Side-chain swaps in a minibinder against a Tae4 family amidase

The target is a T6SS effector amidase of the Tae4 family, from the Vibrio harveyi group.

Target sequence: MTIQLSTLIANYPTQSKEQLFSELKGEWPSLINEDNYNNTCAIRLSIALLKSGIKIPAQYREAISGENDNLIIKVKTMSDFLTDTLGAPFWGMSKQPGQTLDLATTVPGPGILAYHVKWKNATGHFDLWDGQRFIGTGNSEHVKEGYELTLWQLN

Starting binder sequence: MESEADAYLRRFIRAMLKPGLSEEEKEEIEASLYNAAQALQQRSRRYSQFFWALRYLWRRARRRGLSREDFLRRYRRVYDRFEKQQ

A model of the two together, with the target as the first chain:
């Protein structure tokens, strides 16, 4: 399976959480203030994948009544889907929490870049990485607090 | 260098196939994959990345409780990708 990064970027939703959940309709707007839905990265990547023609099999879907119930909501579920679909990520590195990295020179190429954190309600965050910056809600300051980077490299 | 990488791989395969692995033994396997990736980092990026991918796969298998059969199927895909990168 081949996924073009430029297609994913073109289809990646970057509007605010509030706007995104309103556009999803159904039960989604009622979840705007729910802590369990603060991390939207899996939802946004699901939309980008679906709009790019990539199907999400039922075992990964985490249905909520709305415009599209084919979405993956949890970071761990999306990581499993990416691994099953794109293969294991061939680049990663460990880092000390608090260590500053120049991501543009450290990360070997563009793709889906994840950073892993030890937070009670989240294990990490991922976003599209164009080689210079995150496209969506990724945050270089939050990378500083992480302990590991993972890349599914795309061209 | 290939003999060193082969030694790491053989150690991993032998350890991973052992029946009844404890959580402590599973952690030791994960650490050994990390050590292999680090030891090979300056001498062979290709082998280092291979062991990094295996470590990622192993951690996922531990978290999800994947059967040995499921893990070996996924291992084969990682190995095939590694072979094509020569």
């Amino acid at each position: 399976m081949t996924i073009q990064l430029s297609t994913l970027i073109a289809n990646y939703p970057t509007q605010s959480k509030e706007q995104l959940f309103s556009e999803l309709k159904g039960e989604w707007p009622s979840l705007i203030n729910e802590d369990n839905y603060n991390n939207t990265c899996a939802i946004r990547l699901s939309i980008a994948l679906l709009k790019s023609g990539i199907k999400i099999p039922a075992q990964y879907r985490e249905a909520i009544s709305g415009e599209n119930d084919n979405l993956i909501i949890k970071v761990k579920t999306m990581s499993d889907f990416l691994t099953d679909t794109l293969g294991a990520p061939f680049w990663g590195m460990s880092k000390q929490p608090g260590q500053t990295l120049d991501l543009a020179t450290t990360v070997p190429g563009p793709g889906i870049l994840a950073y892993h954190v030890k937070w009670k309600n989240a294990t990490g965050h991922f976003d599209l990485w164009d080689g210079q910056r995150f496209i969506g809600t990724g945050n270089s300051e939050h990378v500083k607090e992480g302990y590991e980077l993972t890349l599914w490299q795309l061209n | 260098m290939e003999s060193e990488a082969d030694a790491y791989l053989r150690r991993f395969i032998r350890a991973m196939l052992k029946p009844g692995l404890s959580e402590e033994e599973k952690e030791e396997i994960e650490a050994s994959l990390y050590n292999a990736a680090q030891a090979l980092q300056q001498r062979s990026r290709r082998y280092s990345q291979f062991f990094w991918a295996l470590r990622y796969l192993w951690r996922r298998a531990r978290r999800r409780g994947l059967s040995r059969e499921d893990f070996l199927r996924r291992y084969r895909r990682v190995y095939d990708r590694f072979e094509k990168q020569q």

All structures here are computed, so every effect on binding is a prediction and not a measurement.

The first candidate carries R63→K in the binder's third helix. Basically, this swap pushes predicted binding nowhere. R63 lies against the target's K76 and forms a salt bridge with its D80, while lysine keeps the charge but holds no lasting contact. The binder's R64 takes over at K76, which may cushion the change. The starting design remains the running best.

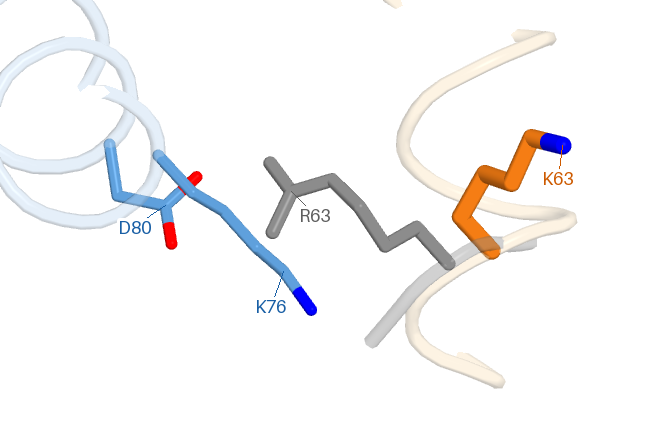
R63→K beside the target's K76 and D80, with the old side chain gray, the new one orange and target residues blue. Each close-up shows one of several predicted models, with close polar atoms joined by dashes; a bond that most other predictions lack is treated as absent in the text.

The W52→S and V78→Y variant, set against the running best, is predicted to be a weaker binder. W52, in the third helix, covers the target's strand residues W91, G92, M93 and E148, and V78, in the fourth, rests on the target's F90. The variant has no reliable placement on the target. Serine may leave too much surface uncovered, or tyrosine may crowd F90. Neither is kept.

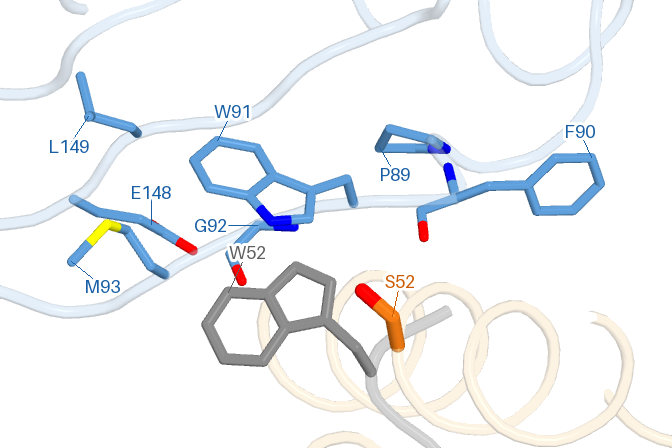
W52→S with the target's W91, G92, M93 and E148.

Were the binder to take on Q49→F and Y56→F, the predicted result would be a large loss of binding. Both sit in the third helix, Q49 against the target's F90 and Y56 against its P89, T150 and W152. One swap turns a polar side chain into a bulky ring, and the other removes only a hydroxyl. With no dependable model of the complex, the blame cannot be divided, and both are dropped.

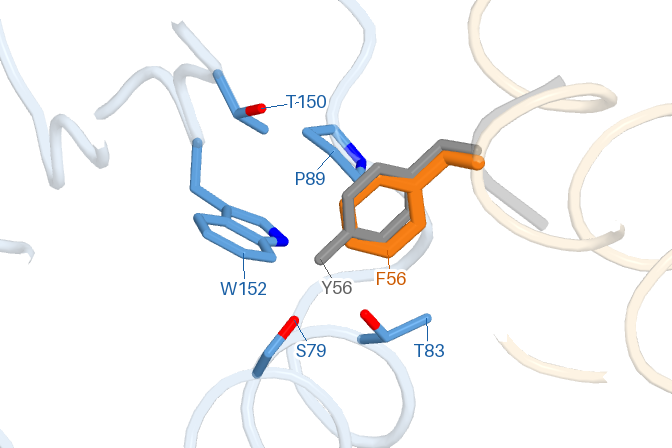
Y56→F near the target's P89, T150 and W152.

The pairing of W52→F and Y56→V is worth a look, because it is predicted to impair binding severely. It shrinks both of the binder's central aromatics, and no convincing bound arrangement emerges. Valine plausibly cannot span the target's P89, T150 and W152 as tyrosine does, though this candidate does not test it alone.

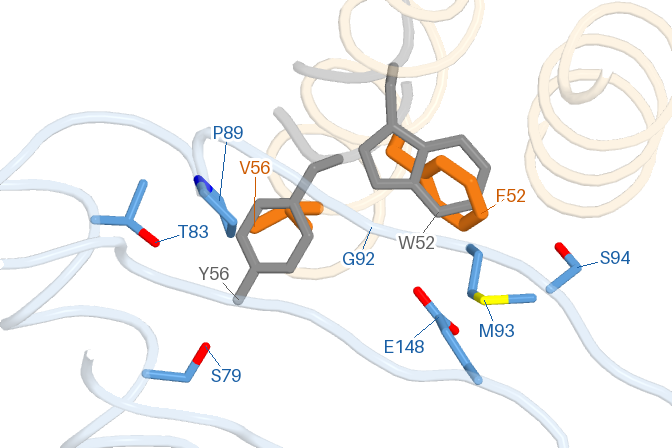
W52→F and Y56→V around the target's P89, G92, M93 and E148.

The complex formed by the target and the binder bearing Q49→E and R59→P is likely far looser than with the running best. Its geometry is uncertain. Proline removes R59's salt bridge to the target's E148 and probably distorts the third helix, while glutamate puts a charge where Q49 meets the target's nonpolar F90. The starting design stays.

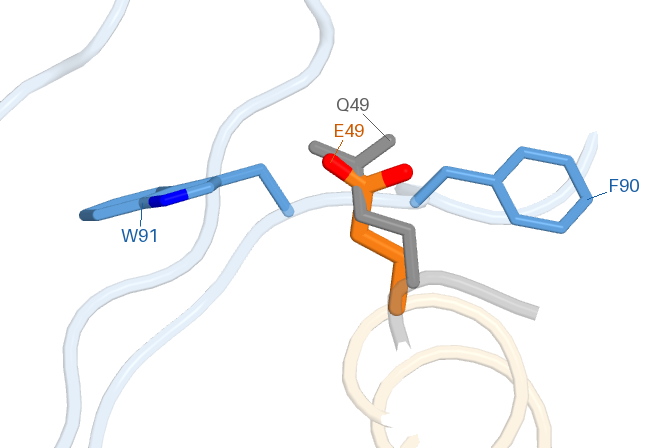
Q49→E next to the target's F90 and W91.

Next comes L57→I, in the third helix. Basically, it pushes predicted binding upward. Leucine has no persistent contact with the target, and isoleucine only grazes the target's loop residue A88. The binder's R60 and R64 also stop resting against the target's T83 and D80, respectively, so the contacts do not explain the gain. This candidate becomes the running best.

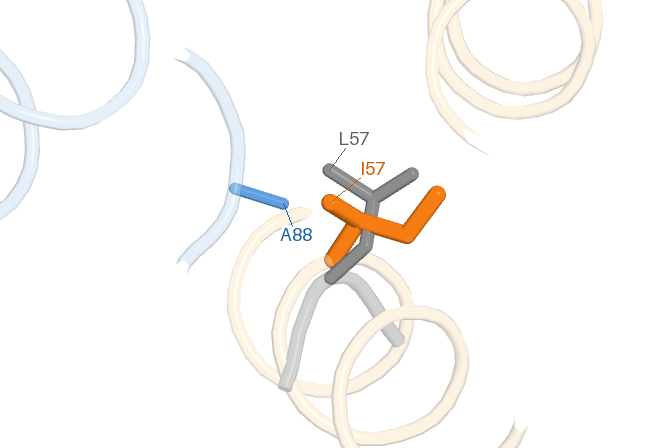
L57→I beside the target's A88.

The F50→Y and F82→P variant, set against the running best, is a much weaker binder in the prediction, with no trustworthy placement. The binder's F50 brushes the target's F90, and F82 leans on it from the fourth helix. Proline removes that ring and may unsettle the helix, while tyrosine adds a polar group to a nonpolar neighborhood. Neither goes forward.

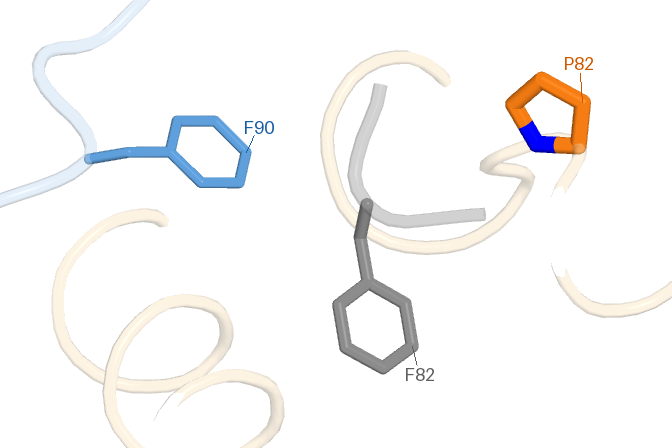
F82→P near the target's F90, with the variant overlaid on the earlier design's pose.

With Q49→K and R55→E, the expected result would be a steep loss of binding. The binder's R55 forms a salt bridge with the target's E148, so glutamate would presumably turn attraction into repulsion. Lysine also brings a charge to the position facing the target's F90. The model settles on no clear complex, and the running best stands.

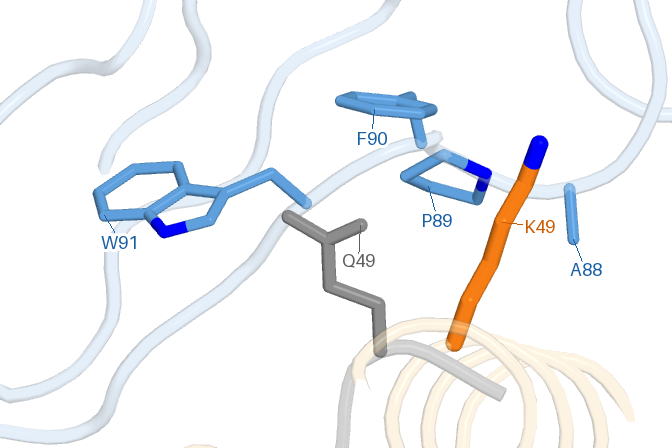
Q49→K with the target's A88, P89, F90 and W91.

R64→V with R81→A merits a look, because the pair sharply impairs computed binding. The binder's R64 forms a salt bridge with the target's D80, while R81 hydrogen-bonds to the backbone of the target's A88 and lies along its F90. Short nonpolar side chains can make neither polar link, which may be why no reliable placement appears. Both arginines stay.

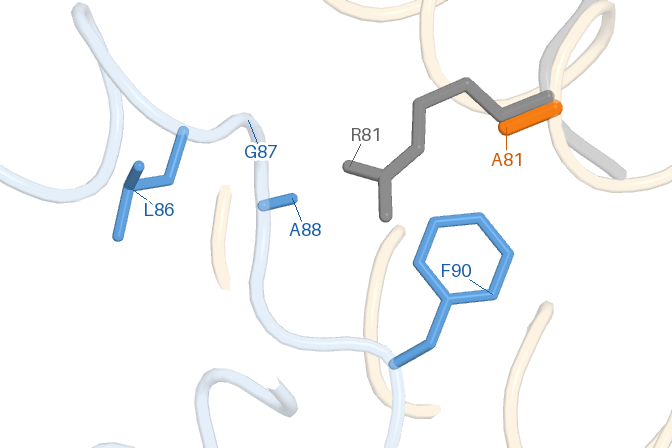
R81→A near the target's A88 and F90, with the variant overlaid on the earlier design's pose.

The complex with the binder bearing W52→F and Y56→F is likely tighter than with the running best. F52 keeps the target's G92, M93 and E148 and adds T150. F56 keeps the target's P89, T150 and W152 and adds T83. The binder's R64 gains a salt bridge to the target's D84, and R81 a hydrogen bond to the P89 backbone, while Q49, A53 and V78 leave the target's F90. The phenyl rings appear to seat the helix a little differently. Each swap has already appeared in a losing pair, so those losses may have come from their partners or from context. Both join I57 in the new running best.

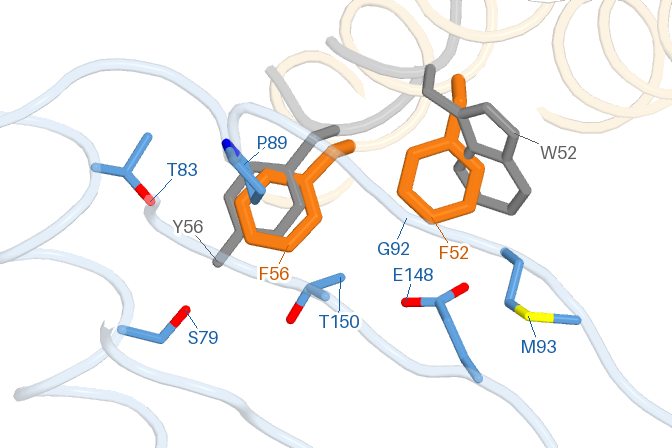
W52→F and Y56→F among the target's T83, P89, G92, M93, E148 and T150.

The next candidate combines F52→W and I57→V. Basically, the pair pushes predicted binding far downward. Tryptophan loses the target's T150, and valine only skims A88, against which isoleucine now sits. The binder's Q49, A53 and V78 return to the target's F90, but Q49 gives up the target's W91 and G92 backbone, and R64 loses its bridge to D84. This suggests a return to the earlier seating, though either swap could be responsible. F52 and I57 stay.

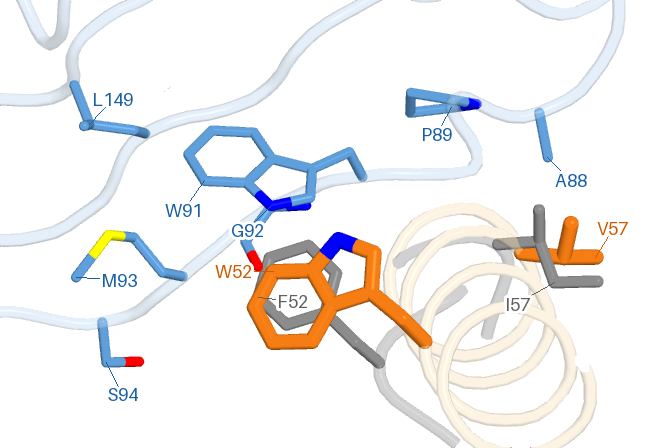
F52→W and I57→V with the target's A88, W91, G92 and M93.

The F56→V variant, set against the running best, is predicted to bind far more weakly. The binder's F56 spans the target's T83, P89, T150 and W152, bridging a helix, a loop and strands, and with valine no credible complex forms in the model. As a lone swap, it shows that this position matters, probably because a small branched side chain cannot fill the patch.

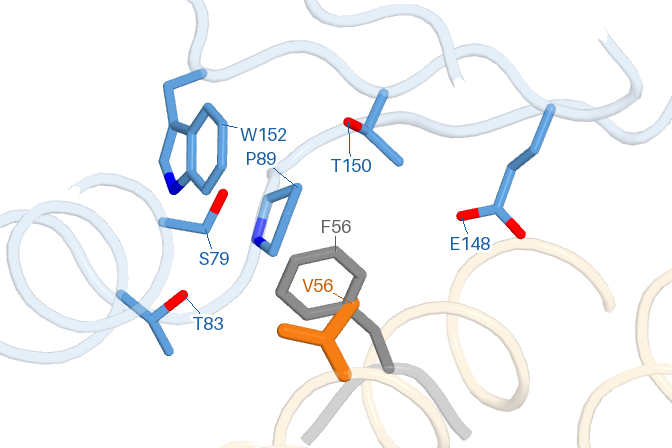
F56→V facing the target's T83, P89, T150 and W152.

Were the binder to adopt R45→H and F52→A, a large loss of binding would be expected. R45, in the third helix, only glances off the target's W91 and P108, whereas F52 covers its G92, M93, E148 and T150. The variant cannot be placed with confidence. Losing the ring seems the likelier cause, in line with the earlier serine candidate, but neither tests position 52 alone. Both swaps are discarded.

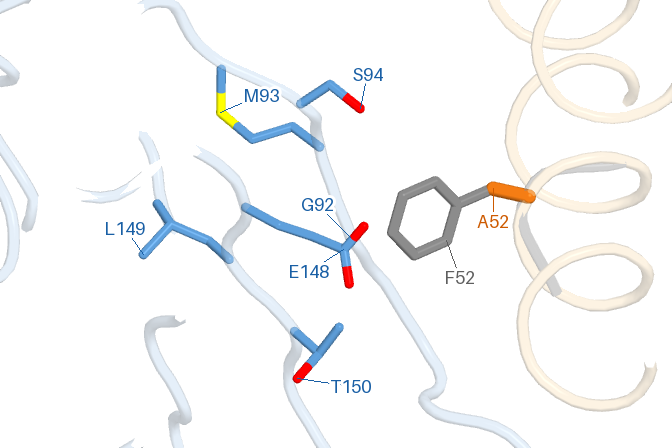
F52→A near the target's G92, M93, E148 and T150, with the variant overlaid on the earlier design's pose.

F56→H is worth a look, because it greatly impairs modeled binding. Histidine still touches the target's T83, P89 and W152 and even hydrogen-bonds to T83. However, both it and the binder's F52 lose the target's T150, and R59 loses its salt bridge to E148. New contacts from the binder's Q38 and Q41 around the target's M93 and S94 do not make up for it. The patch seems to prefer a larger, less polar ring, and F56 stays.

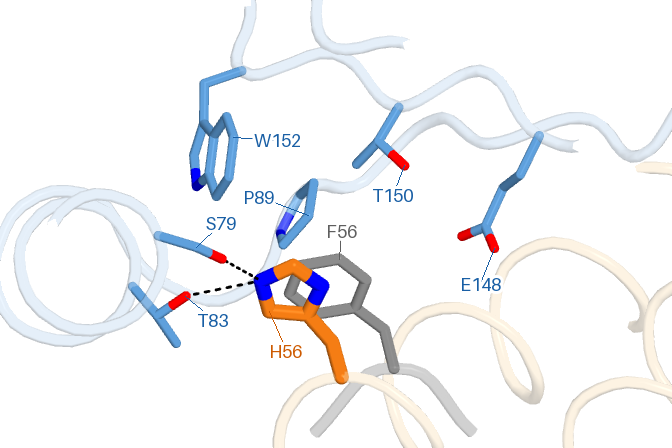
F56→H with the target's T83, P89, T150 and W152.

With F56→I and I57→Y, the complex is likely much looser than with the running best. Isoleucine reaches the target's T83 and P89 but not T150 or W152, and tyrosine trades the target's A88 for a faint touch on D84. The binder shifts: its F52 moves from the target's M93 to W91, and Q49 loses W91 and the G92 backbone. Hydrophobicity alone seems insufficient at 56, although the bulk at 57 may contribute. Neither is kept.

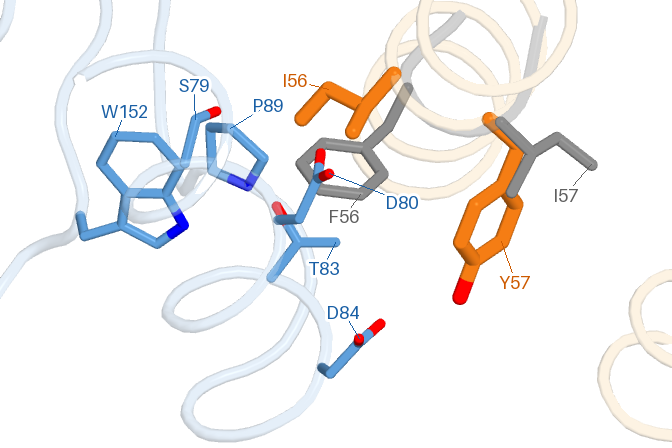
F56→I and I57→Y near the target's T83, D84, P89 and W152, with the old binder overlaid on the new pose.

Another candidate carries A15→L in the first helix and A37→H in the second. Basically, these push predicted binding upward. Neither alanine has a lasting target contact, and nor does L15. H37, however, hydrogen-bonds to the backbone of the target's S94, and the binder's Q38 now does too. That extension of the interface is a plausible cause, but L15 could help within the binder's fold. Both are carried into the running best.

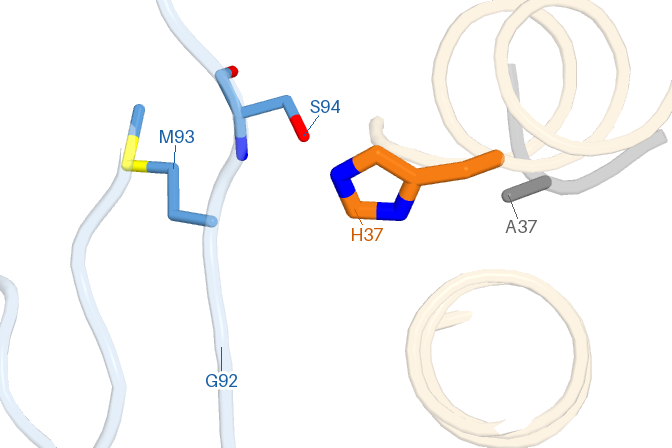
A37→H beside the target's G92, M93 and S94.

The L33→I and F56→V variant, set against the running best, is predicted to be a far weaker binder. Position 33, in the second helix, has no settled target contact with either residue. V56 holds the target's T83 and P89 but falls short of T150 and W152, as isoleucine did. The binder's H37 and Q38 lose their bonds to the target's S94 backbone, though H37 and Q41 form other bonds to that residue, and F52 slides from M93 to W91. The earlier lone F56→V result points to valine as the main problem, and both swaps are dropped.

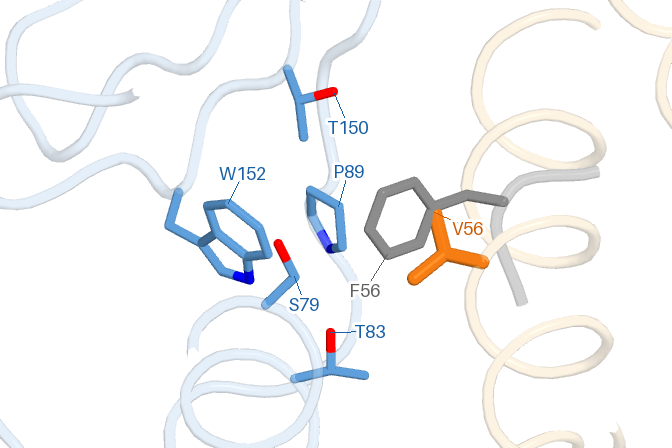
F56→V with the target's T83, P89, T150 and W152.

The best design overall carries A15→L, A37→H, W52→F, Y56→F and L57→I. It is predicted to bind far better than the starting design, and its interface is modeled with confidence.

Final binder sequence: MESEADAYLRRFIRLMLKPGLSEEEKEEIEASLYNAHQALQQRSRRYSQFFFALRFIWRRARRRGLSREDFLRRYRRVYDRFEKQQ

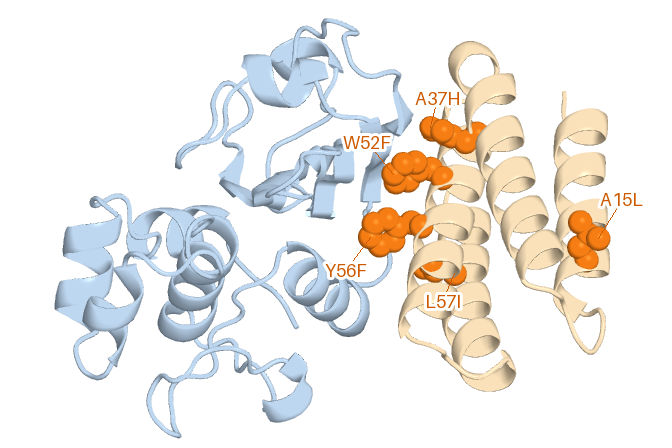
The whole final complex, with the target pale blue, the binder pale orange and side chains that differ from the start as orange spheres.

Against this target, the predictions favor a central pair of phenylalanines on the binder's third helix: F52 over the target's G92, M93, E148 and T150, and F56 across its T83, P89, T150 and W152. The evidence is firmest at 56, where valine and histidine each cost a great deal on their own. Isoleucine is favored over leucine at 57, for reasons the contacts leave unclear.

Around that core, the favored design uses arginines to meet the target's acids: R55 and R59 for E148, R63 and R64 for D80, and R64 and R74 for D84. Position 63 tolerates lysine. Polar side chains bond to the target's backbone, with H37 and Q38 at S94, Q49 at G92, and R81 at A88 and P89.

The predictions disfavor small, aliphatic or histidine side chains at 56. On the weaker evidence of paired swaps, they also argue against small residues at 52, replacing Q49, prolines in the contacting helices, reversing the charge at 55, and removing R64 and R81 together.